The target is an archaeal polymerase nucleotidyl transferase domain-containing protein.

Target sequence: MPAILNLSLIKNKLKNLFSDKKVIDIILFGSAIKGKLIPGDVDIAAILYEKPSKEFLEKINSIKGFHISVITAKEFFINSPSIIHTLIREGYSLKNKKFISENFRFSNKVMYNYVLTSLSPSNKVRLVNILRGKRGEKGIVESNNGKWVANQVFISPLNSEKIFDELFDNFKVNFNKKDVLIH

Starting minibinder sequence: MSLEELFRRSLAGLRNELEALLDRADREYRENPGMTEEQYRQKKHRAADLFWNGLWRVLDAIEELFRQQ

The predicted pose of the binder on its target:
Amino acid sequence: MPAILNLSLIKNKLKNLFSDKKVIDIILFGSAIKGKLIPGDVDIAAILYEKPSKEFLEKINSIKGFHISVITAKEFFINSPSIIHTLIREGYSLKNKKFISENFRFSNKVMYNYVLTSLSPSNKVRLVNILRGKRGEKGIVESNNGKWVANQVFISPLNSEKIFDELFDNFKVNFNKKDVLIH
Amino acid sequence: MSLEELFRRSLAGLRNELEALLDRADREYRENPGMTEEQYRQKKHRAADLFWNGLWRVLDAIEELFRQQ
Repeated sequence: MPAILNLSLIKNKLKNLFSDKKVIDIILFGSAIKGKLIPGDVDIAAILYEKPSKEFLEKINSIKGFHISVITAKEFFINSPSIIHTLIREGYSLKNKKFISENFRFSNKVMYNYVLTSLSPSNKVRLVNILRGKRGEKGIVESNNGKWVANQVFISPLNSEKIFDELFDNFKVNFNKKDVLIH
Repeated sequence: MSLEELFRRSLAGLRNELEALLDRADREYRENPGMTEEQYRQKKHRAADLFWNGLWRVLDAIEELFRQQ
């Protein structure tokens, strides 16, 4: 169960959607699941038995505080829209009360590969000290349960992604991210 | 084999079964004048239920396989 979210409050706000006979499940995902920052609207995917009616779409548009994606079971498995990868990687099922990824007993991780060529010598030293630490102090990669895999490549838990994205953006570091599933 | 590939392979049968069940429901509705539109929709809903529950069974089975290693 996500420690950051009040699931009872979310379920109550979504009560009329969750009780709708056309809804199979509701999946939480996005920034509310990923980090410690206070999220804006909560991202959800409503999984439906069949294509939504006009009335259903009007119902979900009236629900405040949520960004609601609508996916049929057929679209989930047969058409495989890009949101499916996001749901598998980080989704929490309200019906089954668990993360989708927890069933595989493997970790969803983000691999960062960055380069320092755009940085001044002083900013390079500052960034390296922040990431790796100095004089026996842990850097933020290790402090957030990350693991170094090469000199400028590390793997981070999904819940720390925003920390590293913001750090690299603030320093104007060129970097790549890759979603990985670790056995 | 990676966990992602095992997951995709395990879902292939479910995907084929869902398509077959949906096609069968479509054919039965088209060919059986006694089937109401509501009966047709219920057959498709049951297929979707089987699929969604099947997804979670696949996830559980993969987890159990890796637990035994």

All structures and binding changes here are computational predictions, and none has been checked by measurement.

## Variant 1: E19K/L59K/F66K

Lysine replaces the binder's Glu19 in helix 1 and its Leu59 and Phe66 in helix 2. The starting design cannot be placed reliably on the target, so the old contacts are unknown. Predicted affinity after E19K/L59K/F66K is improved, and this variant becomes the parent sequence.

Lys19 grazes target Ile78, while the other two lysines find no lasting partner. The shift in charge or the removal of exposed hydrophobic surface may help, but these sparse contacts do not explain the gain, and no single substitution can take the credit.

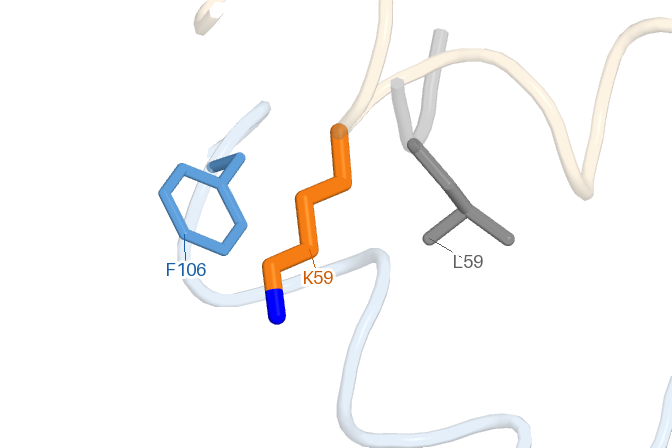
L59K near target Phe106, with the old binder laid onto the new pose, the old side chain in gray, the new one in orange and the target in blue. In every panel, a dashed line is a polar contact in that particular model; the text goes by what most predictions agree on, which may be fewer bonds.

## Variant 2: S10R/L18A/K59E

In the parent sequence, Ser10 hydrogen-bonds to target Asn108, Leu18 rests against target Phe77 and Ile78, and Lys59 has no regular partner. The S10R/L18A/K59E form is predicted to grip the target less tightly and is set aside.

Arg10 and Glu59 make no lasting contact, and Ala18 reaches only Phe77. The binder shifts, bringing its Leu22 onto target Phe77 and its Arg41 and His45 onto target Glu50, while its Trp52 and Leu55 leave Phe77. I suspect that alanine is too short to fill the hydrophobic space at position 18, though that substitution is not isolated.

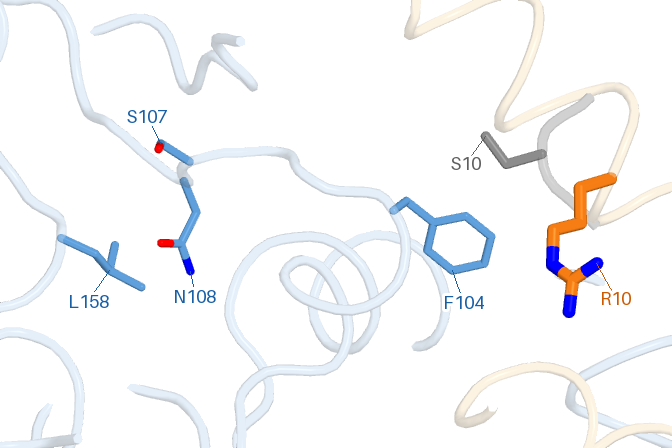
S10R with target Phe104, Ser107, Asn108 and Leu158.

## Variant 3: S10G

This substitution removes the helix 1 side chain that hydrogen-bonds to target Asn108. Introduced into the parent sequence, S10G produces essentially no net change in predicted binding, and it is not kept.

Gly10 has no stable contact, so the hydrogen bond seems to be worth little. Binder Arg41 also moves away from the like charge of target Lys22, which could offset a small cost.

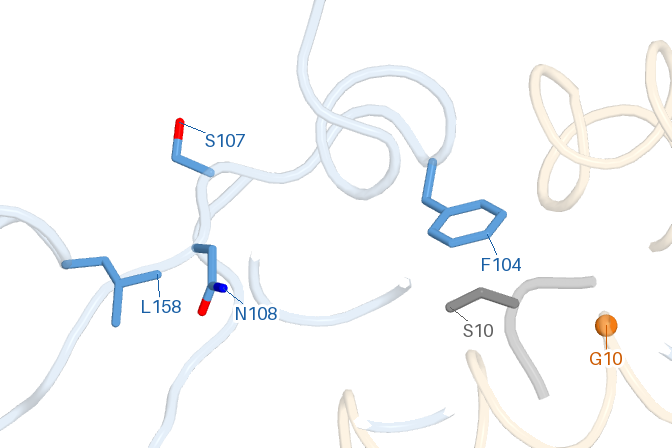
S10G beside target Phe104, Ser107, Asn108 and Leu158.

## Variant 4: W52V/V58W/I62F

All three positions lie in helix 2. Binder Trp52 nestles among target Ile24, Asp25, Ile27, Ile47, Phe76 and Phe77, and hydrogen-bonds to Asp25. Binder Val58 touches target Ser107, while Ile62 has no consistent partner. The W52V/V58W/I62F variant shows far poorer predicted binding, so the parent sequence stands.

The binder no longer has a dependable placement. Losing Trp52 is the likeliest cause, since valine can neither fill the space of an indole nor donate a side-chain hydrogen bond. The added bulk at positions 58 and 62 may also contribute.

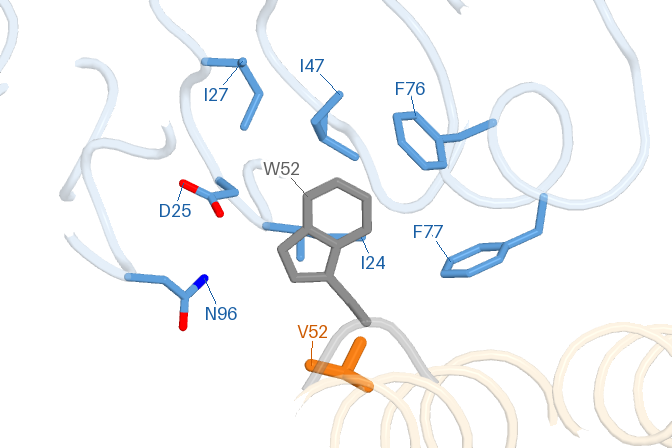
W52V among target Ile24, Asp25, Ile27, Ile47, Phe76, Phe77 and Asn96, with the variant laid onto the earlier pose.

## Variant 5: S10V/L14N/D49P

In helix 1, Ser10 bonds to target Asn108 and Leu14 has no persistent contact. In helix 2, Asp49 lies against target Tyr49 and hydrogen-bonds to it. The way I read the prediction, S10V/L14N/D49P is a large loss for binding, and it is dropped.

No trustworthy arrangement of the complex emerges. Proline lacks the backbone NH that a helix needs, so Pro49 could distort the turn preceding binder Trp52 as well as remove the bond to the tyrosine. Valine and asparagine are not especially good helix formers either, so the blame may be shared.

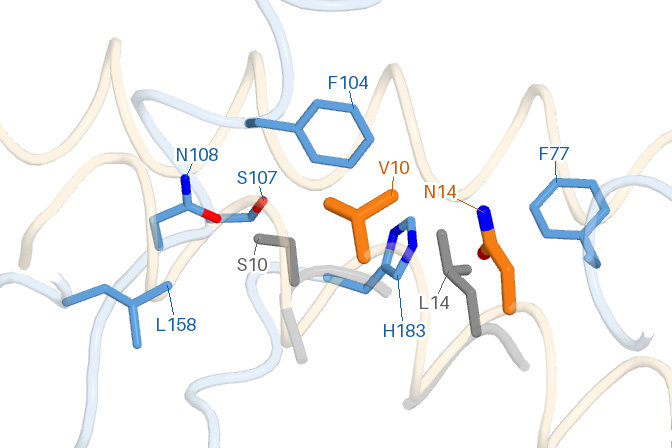
S10V and L14N with target Phe77, Phe104, Ser107, Asn108, Leu158 and His183, the variant superposed on the earlier pose.

## Variant 6: F51I

Binder Phe51, in helix 2, only brushes target Phe77. The predicted outcome of F51I is a gain in binding, and the variant becomes the parent sequence.

Ile51 now sits properly against Phe77, although binder Arg15 loses its hydrogen bond to that residue's backbone. Here the credit belongs to one substitution. The compact, branched side chain probably fits against the target's ring better than a second rigid ring does.

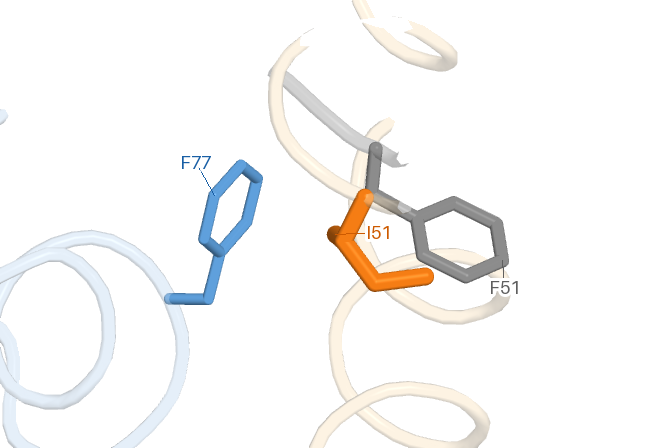
F51I next to target Phe77.

## Variant 7: R15K/R41D/K66L

Binder Arg15 lies across target Phe77 and Ile78, Arg41 forms a salt bridge with target Glu50, and Lys66 is unengaged. Computed affinity after R15K/R41D/K66L is reduced, and the parent sequence is retained.

Lys15 keeps only Ile78, Asp41 puts a negative charge near Glu50, and Leu66 finds no partner. Poorer coverage of Phe77, which suits arginine's flat guanidinium group, and the new repulsion are both plausible costs, but they cannot be separated here.

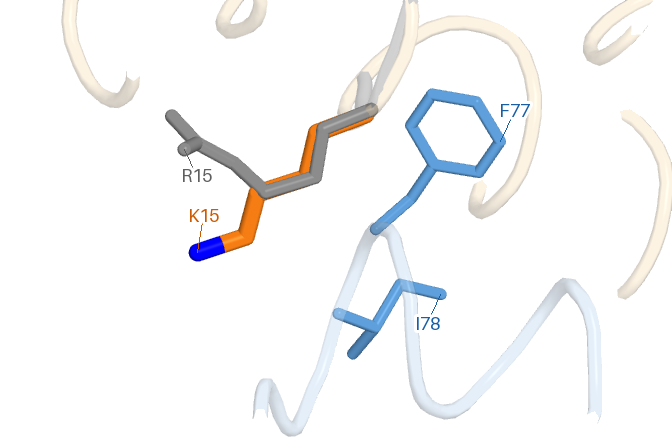
R15K with target Phe77 and Ile78, the old binder laid onto the new pose.

## Variant 8: L11F

Leu11, in the binder's first helix, leans on target Phe104. The L11F form is expected to grip the target about as tightly as the parent sequence does, and it is not carried forward.

Phe11 reaches target Phe76, Phe77 and Ile88 as well as Phe104, and binder Phe7 replaces Glu4 against target His85. The broader contact brings no evident benefit, perhaps because leucine already supplies what this position can contribute.

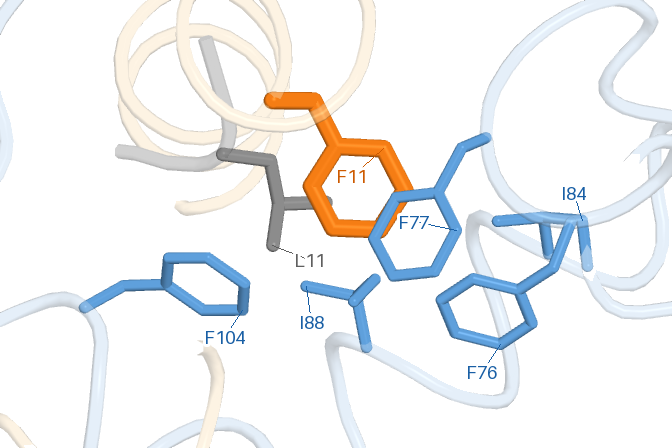
L11F with target Phe76, Phe77, Ile84, Ile88 and Phe104, the old binder superposed on the new pose.

## Variant 9: L11F/R15I/D49V

Binder Leu11 touches target Phe104, Arg15 covers target Phe77 and Ile78, and Asp49 hydrogen-bonds to target Tyr49. Introduced into the parent sequence, L11F/R15I/D49V produces a large loss in modelled binding and is discarded.

The binder shifts, with Phe11 on target Asn103 and Phe104, Ile15 on Phe77 alone, and Val49 on target Ile24. Binder Leu3 gains target Ile88, but binder Glu4 and Ser10 lose their contacts, and His45 loses its hydrogen bond to target Glu50. Since L11F alone is neutral, I suspect positions 15 and 49, where the replacements give up arginine's reach and aspartate's hydrogen bond.

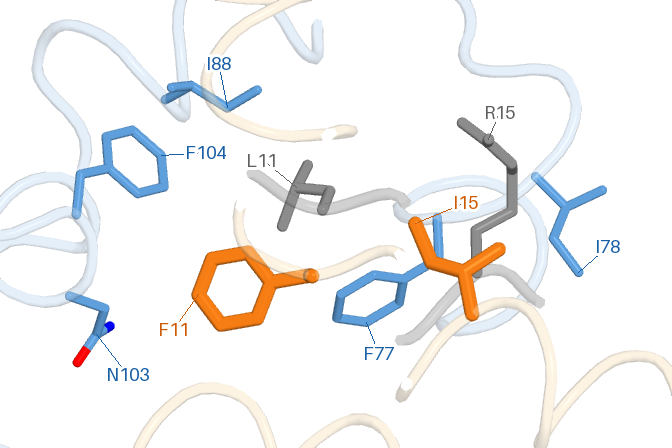
L11F and R15I with target Phe77, Ile78, Ile88, Asn103 and Phe104.

## Variant 10: S10A/L18I/K19H

Along helix 1 of the parent sequence, Ser10 touches target Phe104, Leu18 meets target Phe77 and Ile78, and Lys19 also rests on Ile78. The S10A/L18I/K19H variant shows much poorer computed binding and is not kept.

Its position on the target is too uncertain to assign contacts. Isoleucine branches close to the backbone and histidine lacks lysine's long flexible stem, so either might spoil the fit around Ile78.

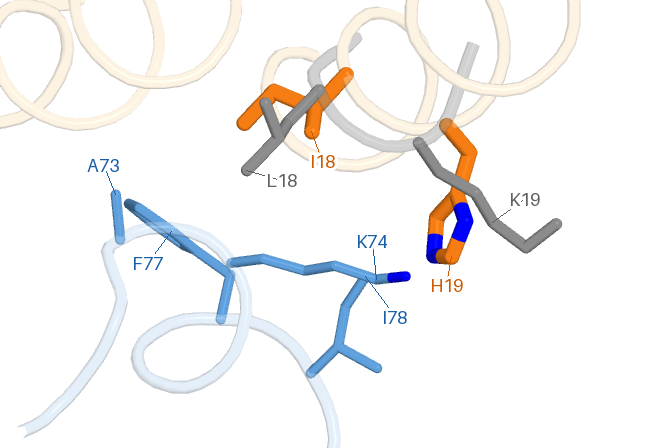
L18I and K19H with target Ala73, Lys74, Phe77 and Ile78.

## Variant 11: K66Y

Binder Lys66, near the end of helix 2, has no lasting contact with the target. As I see it, K66Y is a non-event for predicted binding, and lysine stays.

Tyr66 finds no partner either, which suggests that the position mostly faces solvent in this pose.

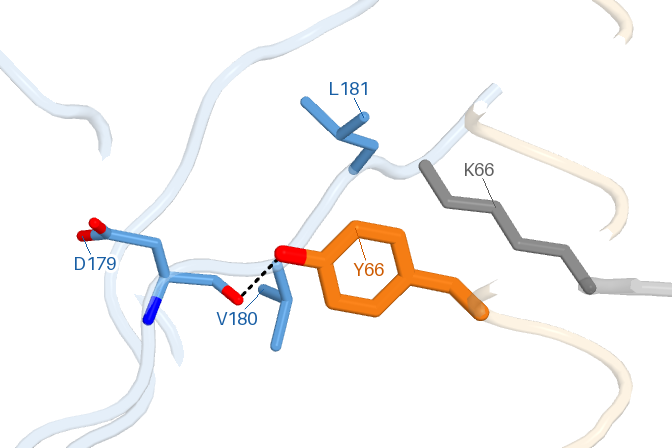
K66Y with target Asp179, Val180 and Leu181, the old binder laid onto the new pose.

## Variant 12: L14K/R41E/E63Y

Binder Leu14 now touches target Phe77, Arg41 pairs with target Glu50, and Glu63 has no regular contact. The computed outcome of L14K/R41E/E63Y is no real change in binding, leaving the parent sequence in place.

Lys14 still lies against Phe77, presumably through its aliphatic stem. Glu41 faces the like charge of Glu50, while Tyr63 rests on target Arg105 and hydrogen-bonds to its backbone. Either the tyrosine offsets the charge reversal or the salt bridge at position 41 matters only modestly.

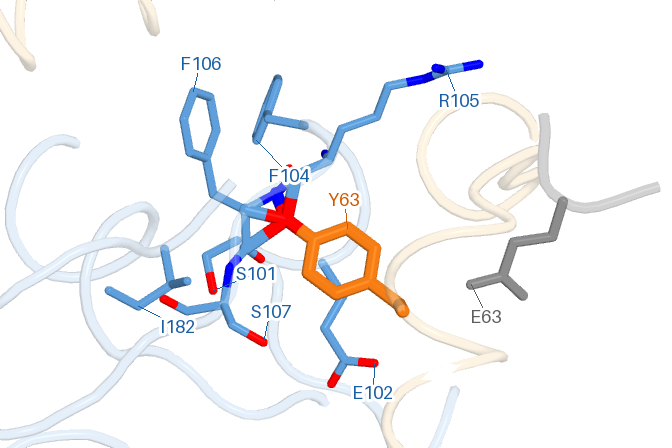
E63Y with target Ser101, Glu102, Phe104, Arg105, Phe106, Ser107 and Ile182, the old binder superposed on the new pose.

## Variant 13: I62E

Ile62, in the binder's second helix, does not consistently touch the target. Predicted affinity after I62E is about unchanged, and the substitution is left behind.

Glu62 forms a salt bridge with target Arg105. Exposed ion pairs often barely repay the cost of shedding water and ordering their side chains, which may be the case here.

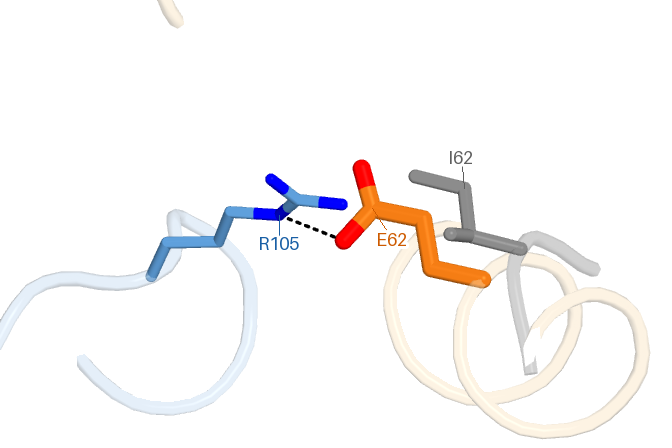
I62E beside target Arg105.

## Variant 14: S10A/W56F/K59L

Binder Ser10 touches target Phe104. In helix 2, Trp56 lies along the target loop residues Ser93, Asn96, Lys98, Phe99 and Ile100 and also reaches Asn103, while Lys59 just grazes target Glu102. The S10A/W56F/K59L form is predicted to grip the target far more tightly and becomes the parent sequence.

The pose shifts. Phe56 keeps Ser93, Asn96, Lys98 and Ile100, Leu59 joins it on the last two, and binder Glu63 gains a salt bridge to Lys98. Ala10 has no lasting contact, and binder Glu4, Phe7 and Leu11 release target His85, Ile88 and Phe104, respectively. A smaller ring and a hydrophobic neighbour may let helix 2 settle better against the loop, though no substitution is isolated. Leu59 restores the starting residue, so the gain in variant 1 may have come despite L59K.

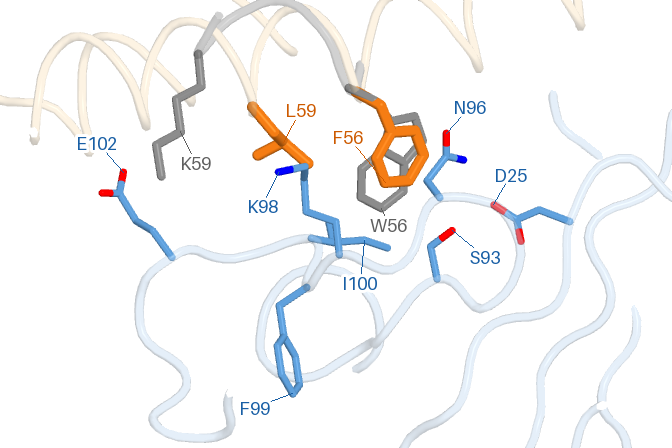
W56F and K59L with target Asp25, Ser93, Asn96, Lys98, Phe99, Ile100 and Glu102.

## Variant 15: L3P

Leu3, at the start of the binder's first helix, has no stable target contact. Introduced into the parent sequence, L3P produces no appreciable change in predicted binding and is not adopted.

Pro3 skims target Glu102, and binder Phe7 regains target Ile88. Proline is probably tolerated because the first turn of a helix does not need its backbone NH groups for helical hydrogen bonds.

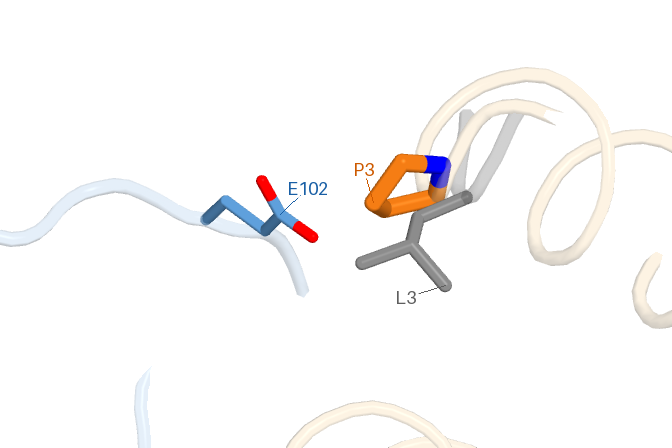
L3P near target Glu102.

## What the target asks of a binder

Variant 14 ranks best overall, with a confidently modelled interface and far better predicted binding than the start, from which it differs by S10A/E19K/F51I/W56F/F66K.

Final sequence: MSLEELFRRALAGLRNELKALLDRADREYRENPGMTEEQYRQKKHRAADLIWNGLFRVLDAIEELKRQQ

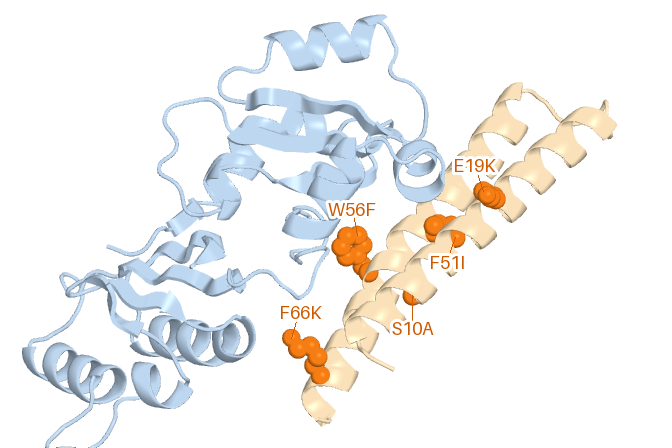
The whole final complex, with the target in pale blue, the binder in pale orange and the side chains that differ from the start as orange spheres.

The predictions favor a close hydrophobic fit around target Phe77 and Ile78, supplied by binder Leu14, Leu18, Ile51 and Leu55 and the long side chains of Arg15 and Lys19. Isoleucine over phenylalanine at position 51 is the one gain traced to a single substitution. Combined substitutions suggest keeping tryptophan at 52, to fill the neighbouring hydrophobic site and bond to target Asp25, and placing phenylalanine at 56 and leucine at 59 against target Lys98 and Ile100.

Around that core, the favored design offers polar partners: Asp49 for target Tyr49, Arg41 and His45 for target Glu50, Asp60 and Glu63 for target Lys98, and Lys66 for target Glu102. Extra contacts at binder positions 11 and 62 bring no predicted gain. With the caution that these losses all come from grouped substitutions, the predictions argue against shrinking Trp52, shortening or reshaping the side chains at 15, 18 and 19, and replacing Asp49 with valine or a mid-helix proline.